Minibinder design against a Hoeflea response regulator receiver domain

The surface covered by the binder, on a response regulator receiver domain protein from Hoeflea, consisted of a helical stretch near the start of the chain and neighbouring residues, mostly in loops. It combined isoleucine and phenylalanine side chains with charged groups of both signs.

Target sequence: MLNLLLIDDDPNQHKILSCFLRKKYGADADFTSALDLDEALAHLAGQSFDVIFLDNRLPPYSDFTETIGGIVDISPDSDIYLISADRDKVSLNLCKSHGIVEMIDKFELREAVSEGLLG

Starting minibinder, 71 residues: MSKEARDRLEELEAMMLIIARRYRYMKDRGLKIPVRQSDRETINEFIALNKKYGFPVPSMFDEAIEIMRNN

A model of the two together, with the target as the first chain:
């Protein structure tokens, strides 16, 4: 069972990801949605996740540097991926320094999952 | 409508959302929109499958379809 949390304020991203997780993994993946940081922290307090997808843009915050600390503190065993539509504005070194394992292009996430990002 | 057709339409709609959001993102920033061959195949199959089963193509995809056709 692969337990996943998506943290993204856009409901369409959740619909997209849930569709392709169901297609690839069926019942072997469990998908949880959080539309803002408060929802994400509530979920993290109540269960652990193998994978966390964190959208770089998460209102009211400017970018992941304002959100990542609280997430990492409560999720030490999770693989955290940063999802960004604008890769030119995000440093991989900065991501890694905050404990993010990789940055994924928001529009390529389906292909990354299909190609084995999560196994 | 078979389960296979319903599943395929759901998958195509999710792919349409990806395409539409990418095109809108690039358009809003004045970037050239690279229309992929896979985009054309997805859009064309989505239109054809909706037509086959008598469903209207949701108007939220009109912009993406126009962009694909003009490139």
């Amino acid at each position: 069972m692969l337990n996943l949390l998506l943290i993204d304020d856009d409901p369409n991203q959740h619909k997209i990801l849930s569709c392709f997780l169901r297609k690839k993994y069926g019942a072997d993946a469990d998908f949880t949605s959080a539309l803002d940081l408060d929802e994400a922290l509530a979920h993290l307090a109540g269960q652990s996740f193998d994978v966390i997808f964190l959208d770089n843009r998460l209102p009211p915050y400017s970018d992941f540097t304002e959100t990542i600390g609280g997430i990492v503190d409560i999720s030490p065993d999770s693989d955290i991926y940063l999802i960004s539509a604008d890769r030119d504005k995000v440093s991989l070194n900065l991501c890694k320094s905050h404990g993010i394992v990789e940055m994924i292009d928001k529009f390529e996430l389906r292909e990354a999952v299909s190609e084995g990002l999560l196994g | 409508m078979s389960k296979e057709a319903r599943d395929r339409l759901e998958e195509l709609e999710a792919m349409m959302l990806i395409i539409a959001r990418r095109y809108r993102y690039m358009k809003d920033r004045g970037l050239k929109i690279p229309v992929r061959q896979s985009d054309r195949e997805t859009i064309n199959e989505f239109i054809a499958l909706n037509k086959k089963y008598g469903f209207p193509v949701p108007s939220m995809f009109d912009e993406a379809i126009e962009i694909m056709r003009n490139n």

In the starting model, the binder laid its first helix across this surface and added a salt bridge from a loop. All structures and outcomes were computed rather than measured, with each effect judged by how a structure prediction rated the interface. Each candidate was made from the best design so far and compared with it.

The first candidate, Y25R, was predicted to weaken binding greatly. Tyr25, on the binder's first helix, had rested against target Ala85 and Phe107 and hydrogen bonded to the Ala85 backbone. With arginine there, the binder could not be placed reliably. A flexible, charged chain was probably a poor replacement for an aromatic ring on this nonpolar patch.

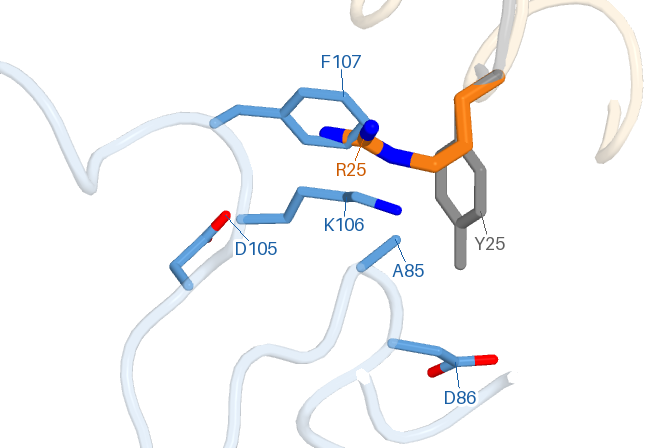
Y25R laid onto the earlier design's pose near target Ala85, Asp86 and Phe107, with the old side chain gray, the new one orange and target residues blue. In every panel, a dashed line is a polar contact in that particular model; the description keeps to bonds found in a majority of the models.

With I18S, also on the first helix, the modelled interaction got much weaker. Binder Ile18 had packed against target Ile16 and Arg110, and the variant had no dependable binding position. Serine is small and polar, so it likely left that packing space unfilled.

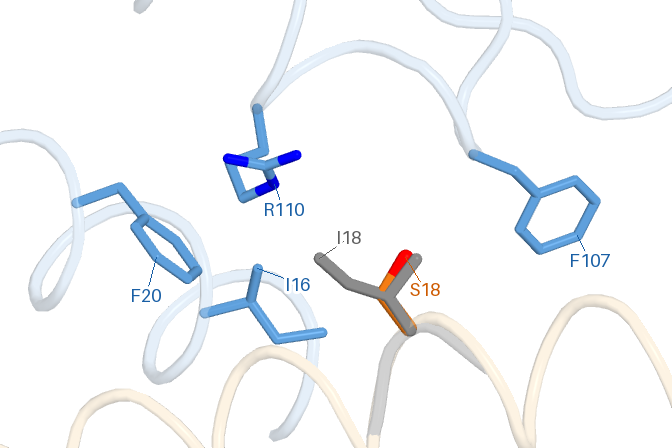
I18S overlaid on the earlier pose, with target Ile16, Phe20, Phe107 and Arg110.

Combining E10Q and Y25M was expected to reduce affinity sharply. Binder Glu10 had formed a salt bridge with target Arg22, which neutral glutamine cannot make, and methionine lacks the ring and hydroxyl that Tyr25 had presented to target Ala85 and Phe107. The predicted arrangement was uncertain, and either loss could have been responsible.

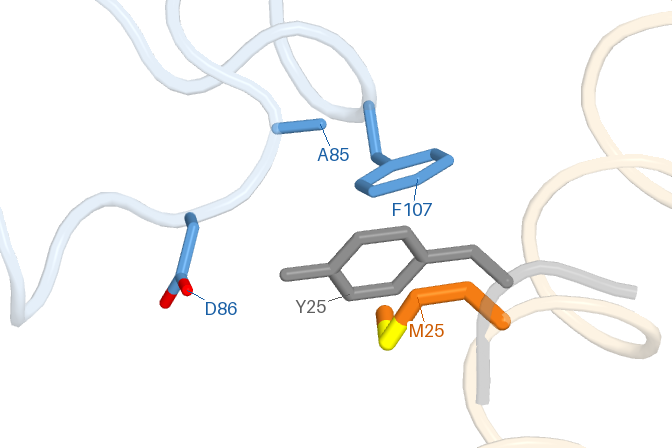
Y25M beside target Ala85, Asp86 and Phe107.

M1P with N50L left predicted binding essentially unchanged. Neither the binder's first residue nor position 50, in its second helix, touched the target consistently before or after. The pair was not carried forward.

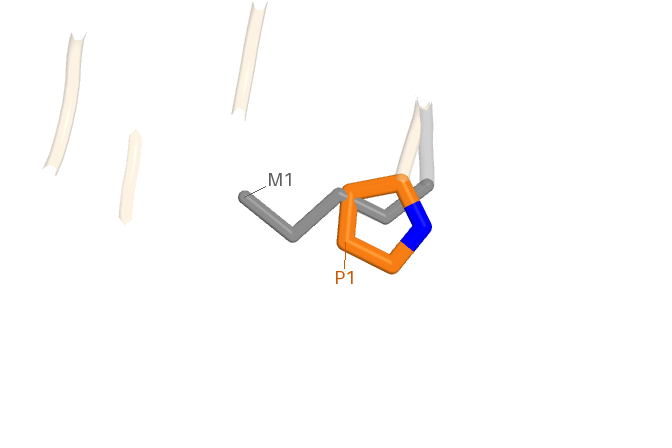
M1P, with no target residue near enough to be drawn.

A candidate carrying E10H and L17A was predicted to diminish binding severely. Binder Leu17 had lain against target Asn12, Lys15 and Ile16, while Glu10 had paired with target Arg22. No trustworthy complex emerged. Alanine offers much less packing surface than leucine and histidine has no negative charge, so both may have contributed.

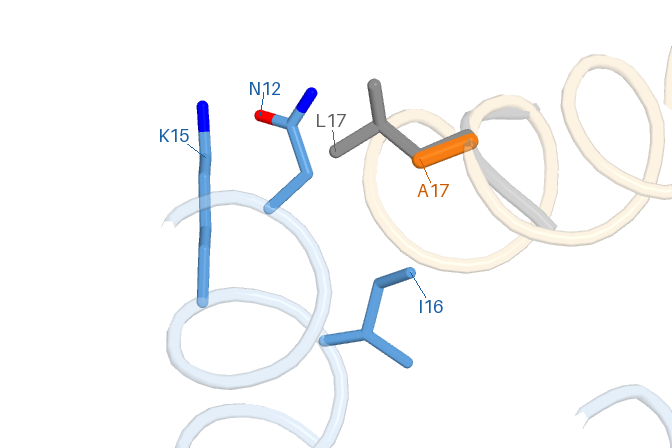
L17A placed on the earlier pose, next to target Asn12, Lys15 and Ile16.

E11Y and R21N together made the modelled interaction weaker. Binder Glu11 had both packed against target Lys23 and formed a salt bridge with it; tyrosine kept the packing and reached target Phe20, but gave up the charge pair. Binder Arg21 had made a salt bridge to target Asp10, hydrogen bonded to Gln13 and leaned on Gln13 and Ile16, whereas asparagine only grazed that area. Elsewhere, binder Met15 gained contact with target Arg110, and binder Arg36 lost its salt bridge to target Glu108. The effects of the two substitutions could not be separated.

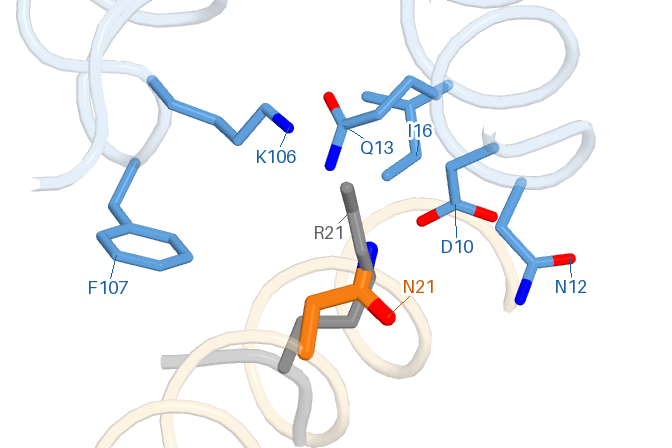
R21N among target Asp10, Asn12, Gln13, Ile16 and Phe107.

The charge reversal R22E, on the binder's first helix, was predicted to weaken binding. Glutamate lay against target Phe107 as arginine had, but binder Arg21 lost its packing with target Ile16, and the bridge from binder Arg36 to target Glu108 disappeared. The cost may therefore have come from a shift in other parts of the interface.

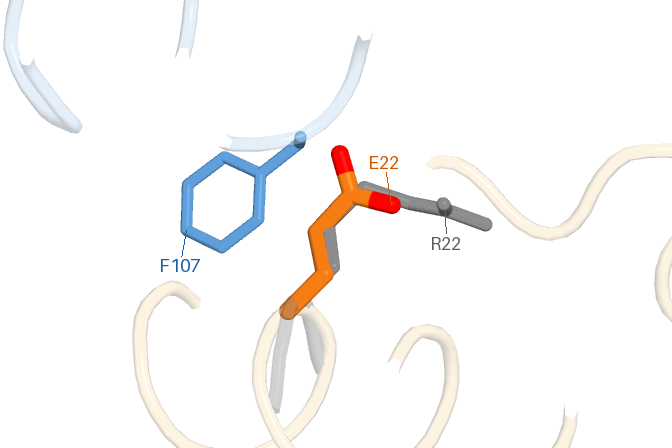
R22E next to target Phe107.

For L17M with R36M, a large drop in affinity was expected. Binder Leu17 had fitted against target Asn12, Lys15 and Ile16, and the loop residue Arg36 had paired with target Glu108. Methionine changes the shape of the former and removes the charge of the latter. Either could explain why the binder no longer settled convincingly on the target.

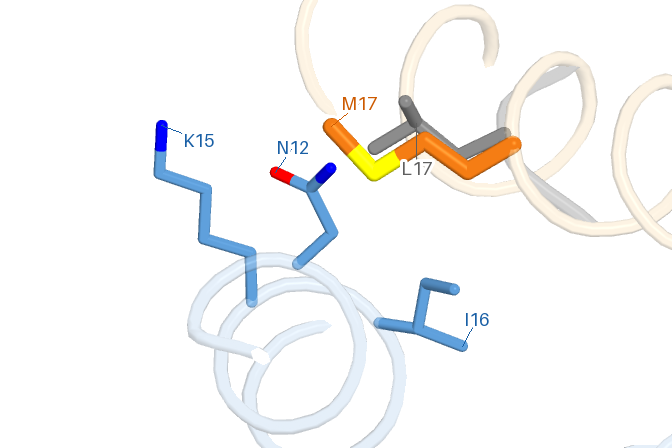
L17M with target Asn12, Lys15 and Ile16.

E11D plus R21E was predicted to diminish binding. Binder Asp11 kept the salt bridge to target Lys23 but lost the packing against it. Binder Glu21 still hydrogen bonded to target Gln13 and now packed against Phe107, while binder Met15 gained contact with target Arg110. Arginine at position 21 had paired with target Asp10 while sitting near the positive Lys106; glutamate paired with Lys106 while sitting near Asp10. Either charge thus met a like charge, and the reversal probably traded one repulsion for another.

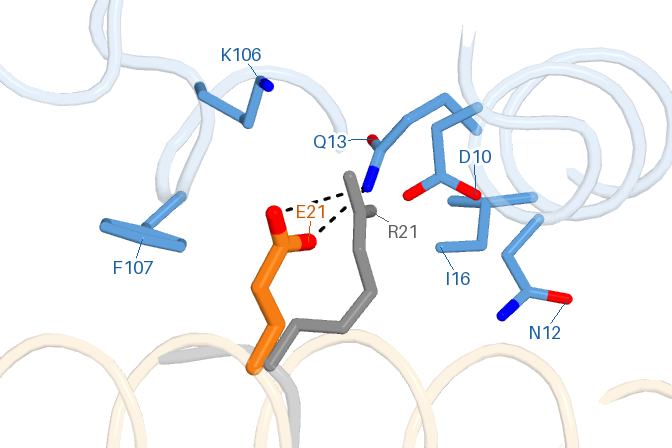
R21E with target Asp10, Gln13, Lys106 and Phe107.

On its own, E10D was expected to reduce affinity. The salt bridge from binder Glu10 to target Arg22 vanished, leaving aspartate in faint contact with target Cys19, and binder Tyr25 lost its hydrogen bond to target Ala85. Aspartate has the same charge but is one carbon shorter, which suggested that reach mattered here.

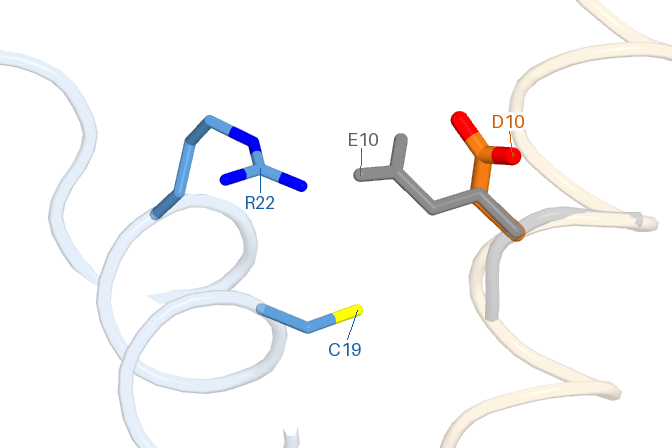
E10D near target Cys19 and Arg22.

When A14V and L17E were introduced, the modelled interaction became far weaker. Binder Ala14 had sat against target Cys19 and Phe20, and Leu17 against target Asn12, Lys15 and Ile16. The variant's placement was unreliable. Valine may have crowded a close fit, and glutamate may have put charge where nonpolar packing was needed.

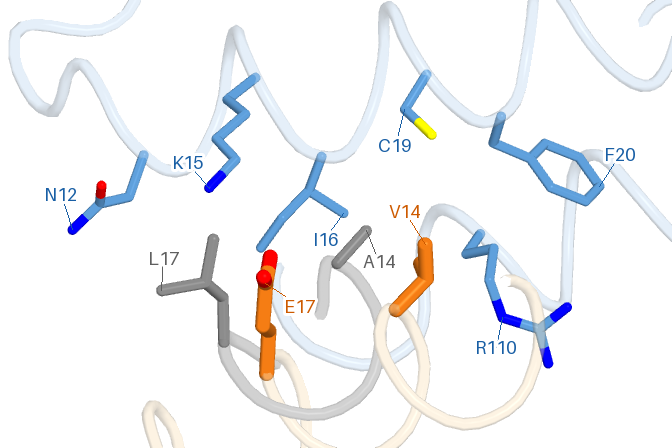
A14V and L17E with target Asn12, Lys15, Ile16, Cys19 and Phe20.

The pair I18L and R36K was predicted to weaken binding. Binder Ile18 had contacted target Ile16 and Arg110, and Arg36 had bridged to target Glu108; the new model was too uncertain to show what remained. Both substitutions preserved chemical class, so the branching of the first side chain or the reach and geometry of the second probably mattered.

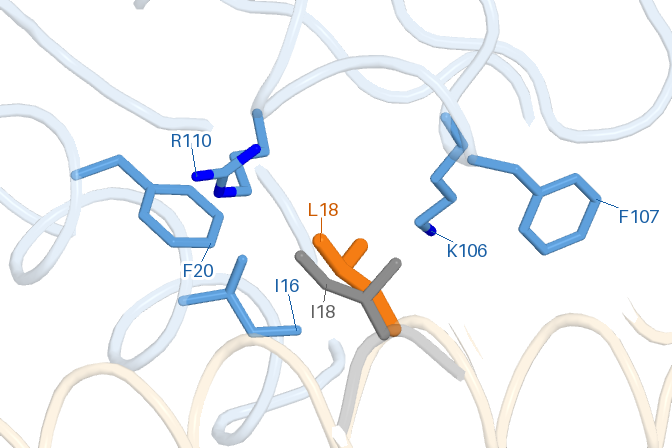
I18L among target Ile16, Phe20, Phe107 and Arg110.

E13D together with R21N was predicted to strengthen binding, and this candidate replaced the starting sequence as the best design so far. Binder Asp13 kept the salt bridge that glutamate had made with target Lys15. Asn21 only brushed target Asp10, Asn12, Gln13, Ile16 and Phe107, and binder Tyr25 lost its hydrogen bond to target Ala85. The contacts did not readily explain the gain, although removing a positive charge near target Lys106 may have helped. R21N had fared worse alongside E11Y, so the accompanying substitution evidently mattered.

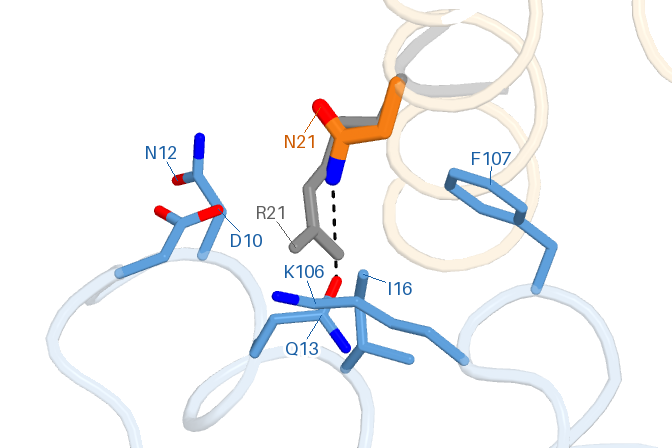
R21N beside target Asp10, Gln13, Ile16, Lys106 and Phe107.

In this new background, Y25R was expected to reduce affinity greatly. Binder Tyr25 had still packed against target Ala85 and Phe107, and arginine again left the binder without a clear position. Since the hydrogen bond was already absent, the result pointed to the value of the ring's packing, or to a penalty for charge at this spot.

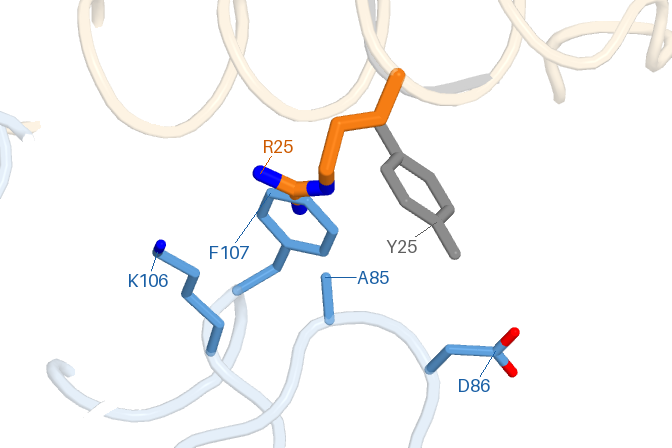
Y25R superimposed on the earlier pose, with target Ala85, Asp86, Lys106 and Phe107.

D13V and R22L made the modelled interaction much weaker. Binder Asp13 had paired with target Lys15, and binder Arg22 had lain against target Phe107. With nonpolar residues at both positions, the complex could not be modelled with confidence. Losing the salt bridge was one plausible cause, but the other substitution could also have been costly, as R22E had been.

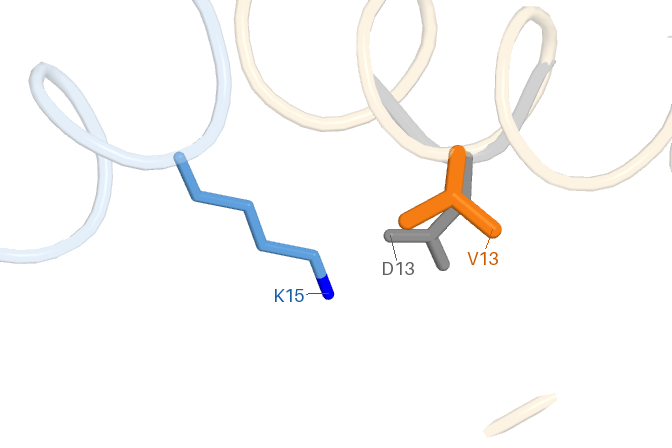
D13V laid onto the earlier pose beside target Lys15.

L17R was predicted to diminish binding sharply. The packing of binder Leu17 against target Asn12, Lys15 and Ile16 gave way to an ill-defined complex. Arginine likely disturbed that fit and brought a positive charge close to Lys15. This single substitution supported what the paired changes to alanine, methionine and glutamate had suggested: leucine suited the site.

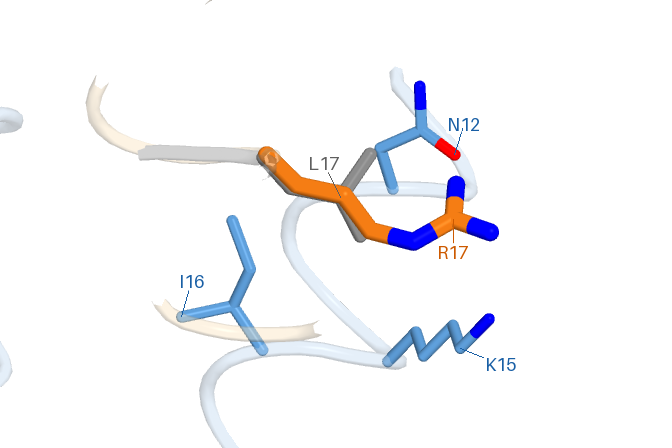
L17R overlaid on the earlier pose, with target Asn12, Lys15 and Ile16.

R8E with M26L was predicted to boost binding, and both were carried forward in the best design so far. These first-helix positions had no persistent contact with the target before or after, so the contacts offered no explanation. An effect on the helix itself or on the binder's overall charge was possible, and neither substitution could be credited alone.

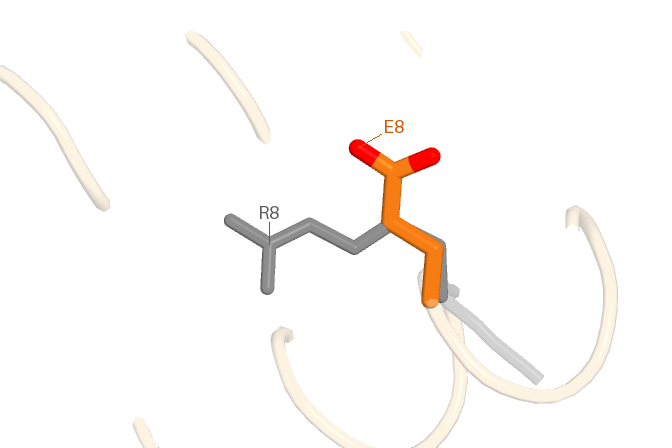
R8E, with no target residue close enough to show.

N21L was expected to enhance affinity and was also kept. Like asparagine, leucine at this binder position made only glancing contact with target Asp10, Asn12, Gln13, Ile16 and Phe107, so no new interaction accounted for the gain. Leucine favors a helix more than asparagine does, and may have steadied the binding helix while offering a nonpolar surface near Ile16 and Phe107.

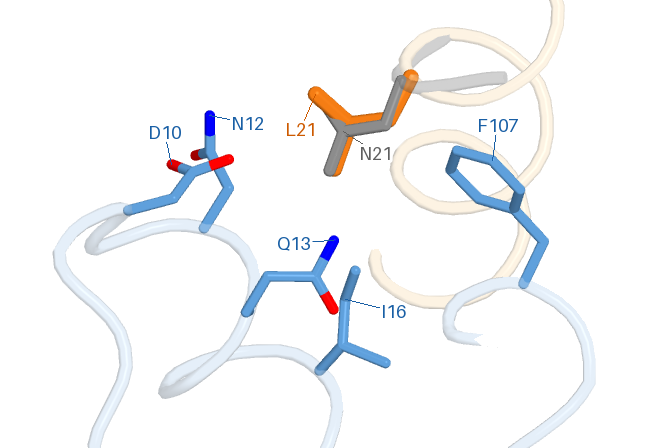
N21L among target Asp10, Asn12, Gln13, Ile16 and Phe107.

That candidate was the best overall. It differed from the start by R8E, E13D, R21L and M26L, had a confidently modelled interface and was predicted to bind far more strongly.

Final sequence: MSKEARDELEELDAMMLIIALRYRYLKDRGLKIPVRQSDRETINEFIALNKKYGFPVPSMFDEAIEIMRNN

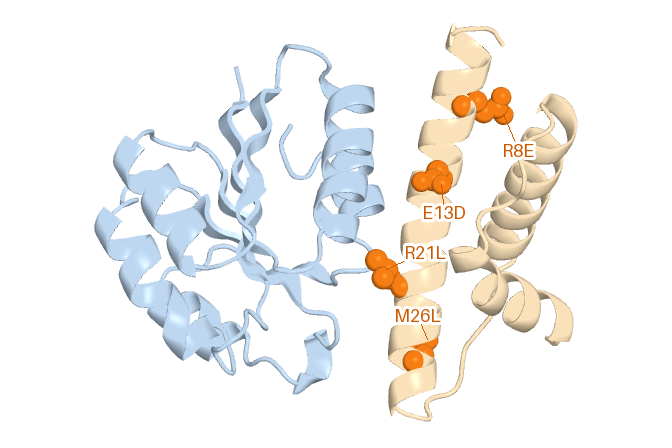
The whole final complex, with the target pale blue, the binder pale orange and side chains that differ from the start as orange spheres.

For this target, the predictions favored a helix with a closely fitted nonpolar face: binder Ala14 against target Cys19 and Phe20, Met15 against Phe20, Leu17 against Lys15 and Ile16, Ile18 against Ile16 and Arg110, and the Tyr25 ring against Ala85 and Phe107. Single substitutions gave the clearest support to aliphatic side chains at binder positions 17 and 18 and an aromatic one at 25. Ala14 was changed only in a pair, and Met15 was never varied.

Around that face, the favored design kept binder Glu10, Glu11 and Asp13 paired with target Arg22, Lys23 and Lys15, respectively, along with binder Arg36 paired with target Glu108 and binder Arg22 resting on target Phe107. Binder position 10 appeared to need the length of glutamate, whereas 13 accepted aspartate. At position 21, between opposite target charges, neutral leucine fared best. The predictions argued against shrinking the nonpolar face or adding charge to it, shortening binder Glu10 or reversing the charge of binder Arg22, and, less directly, against removing the surrounding salt bridges.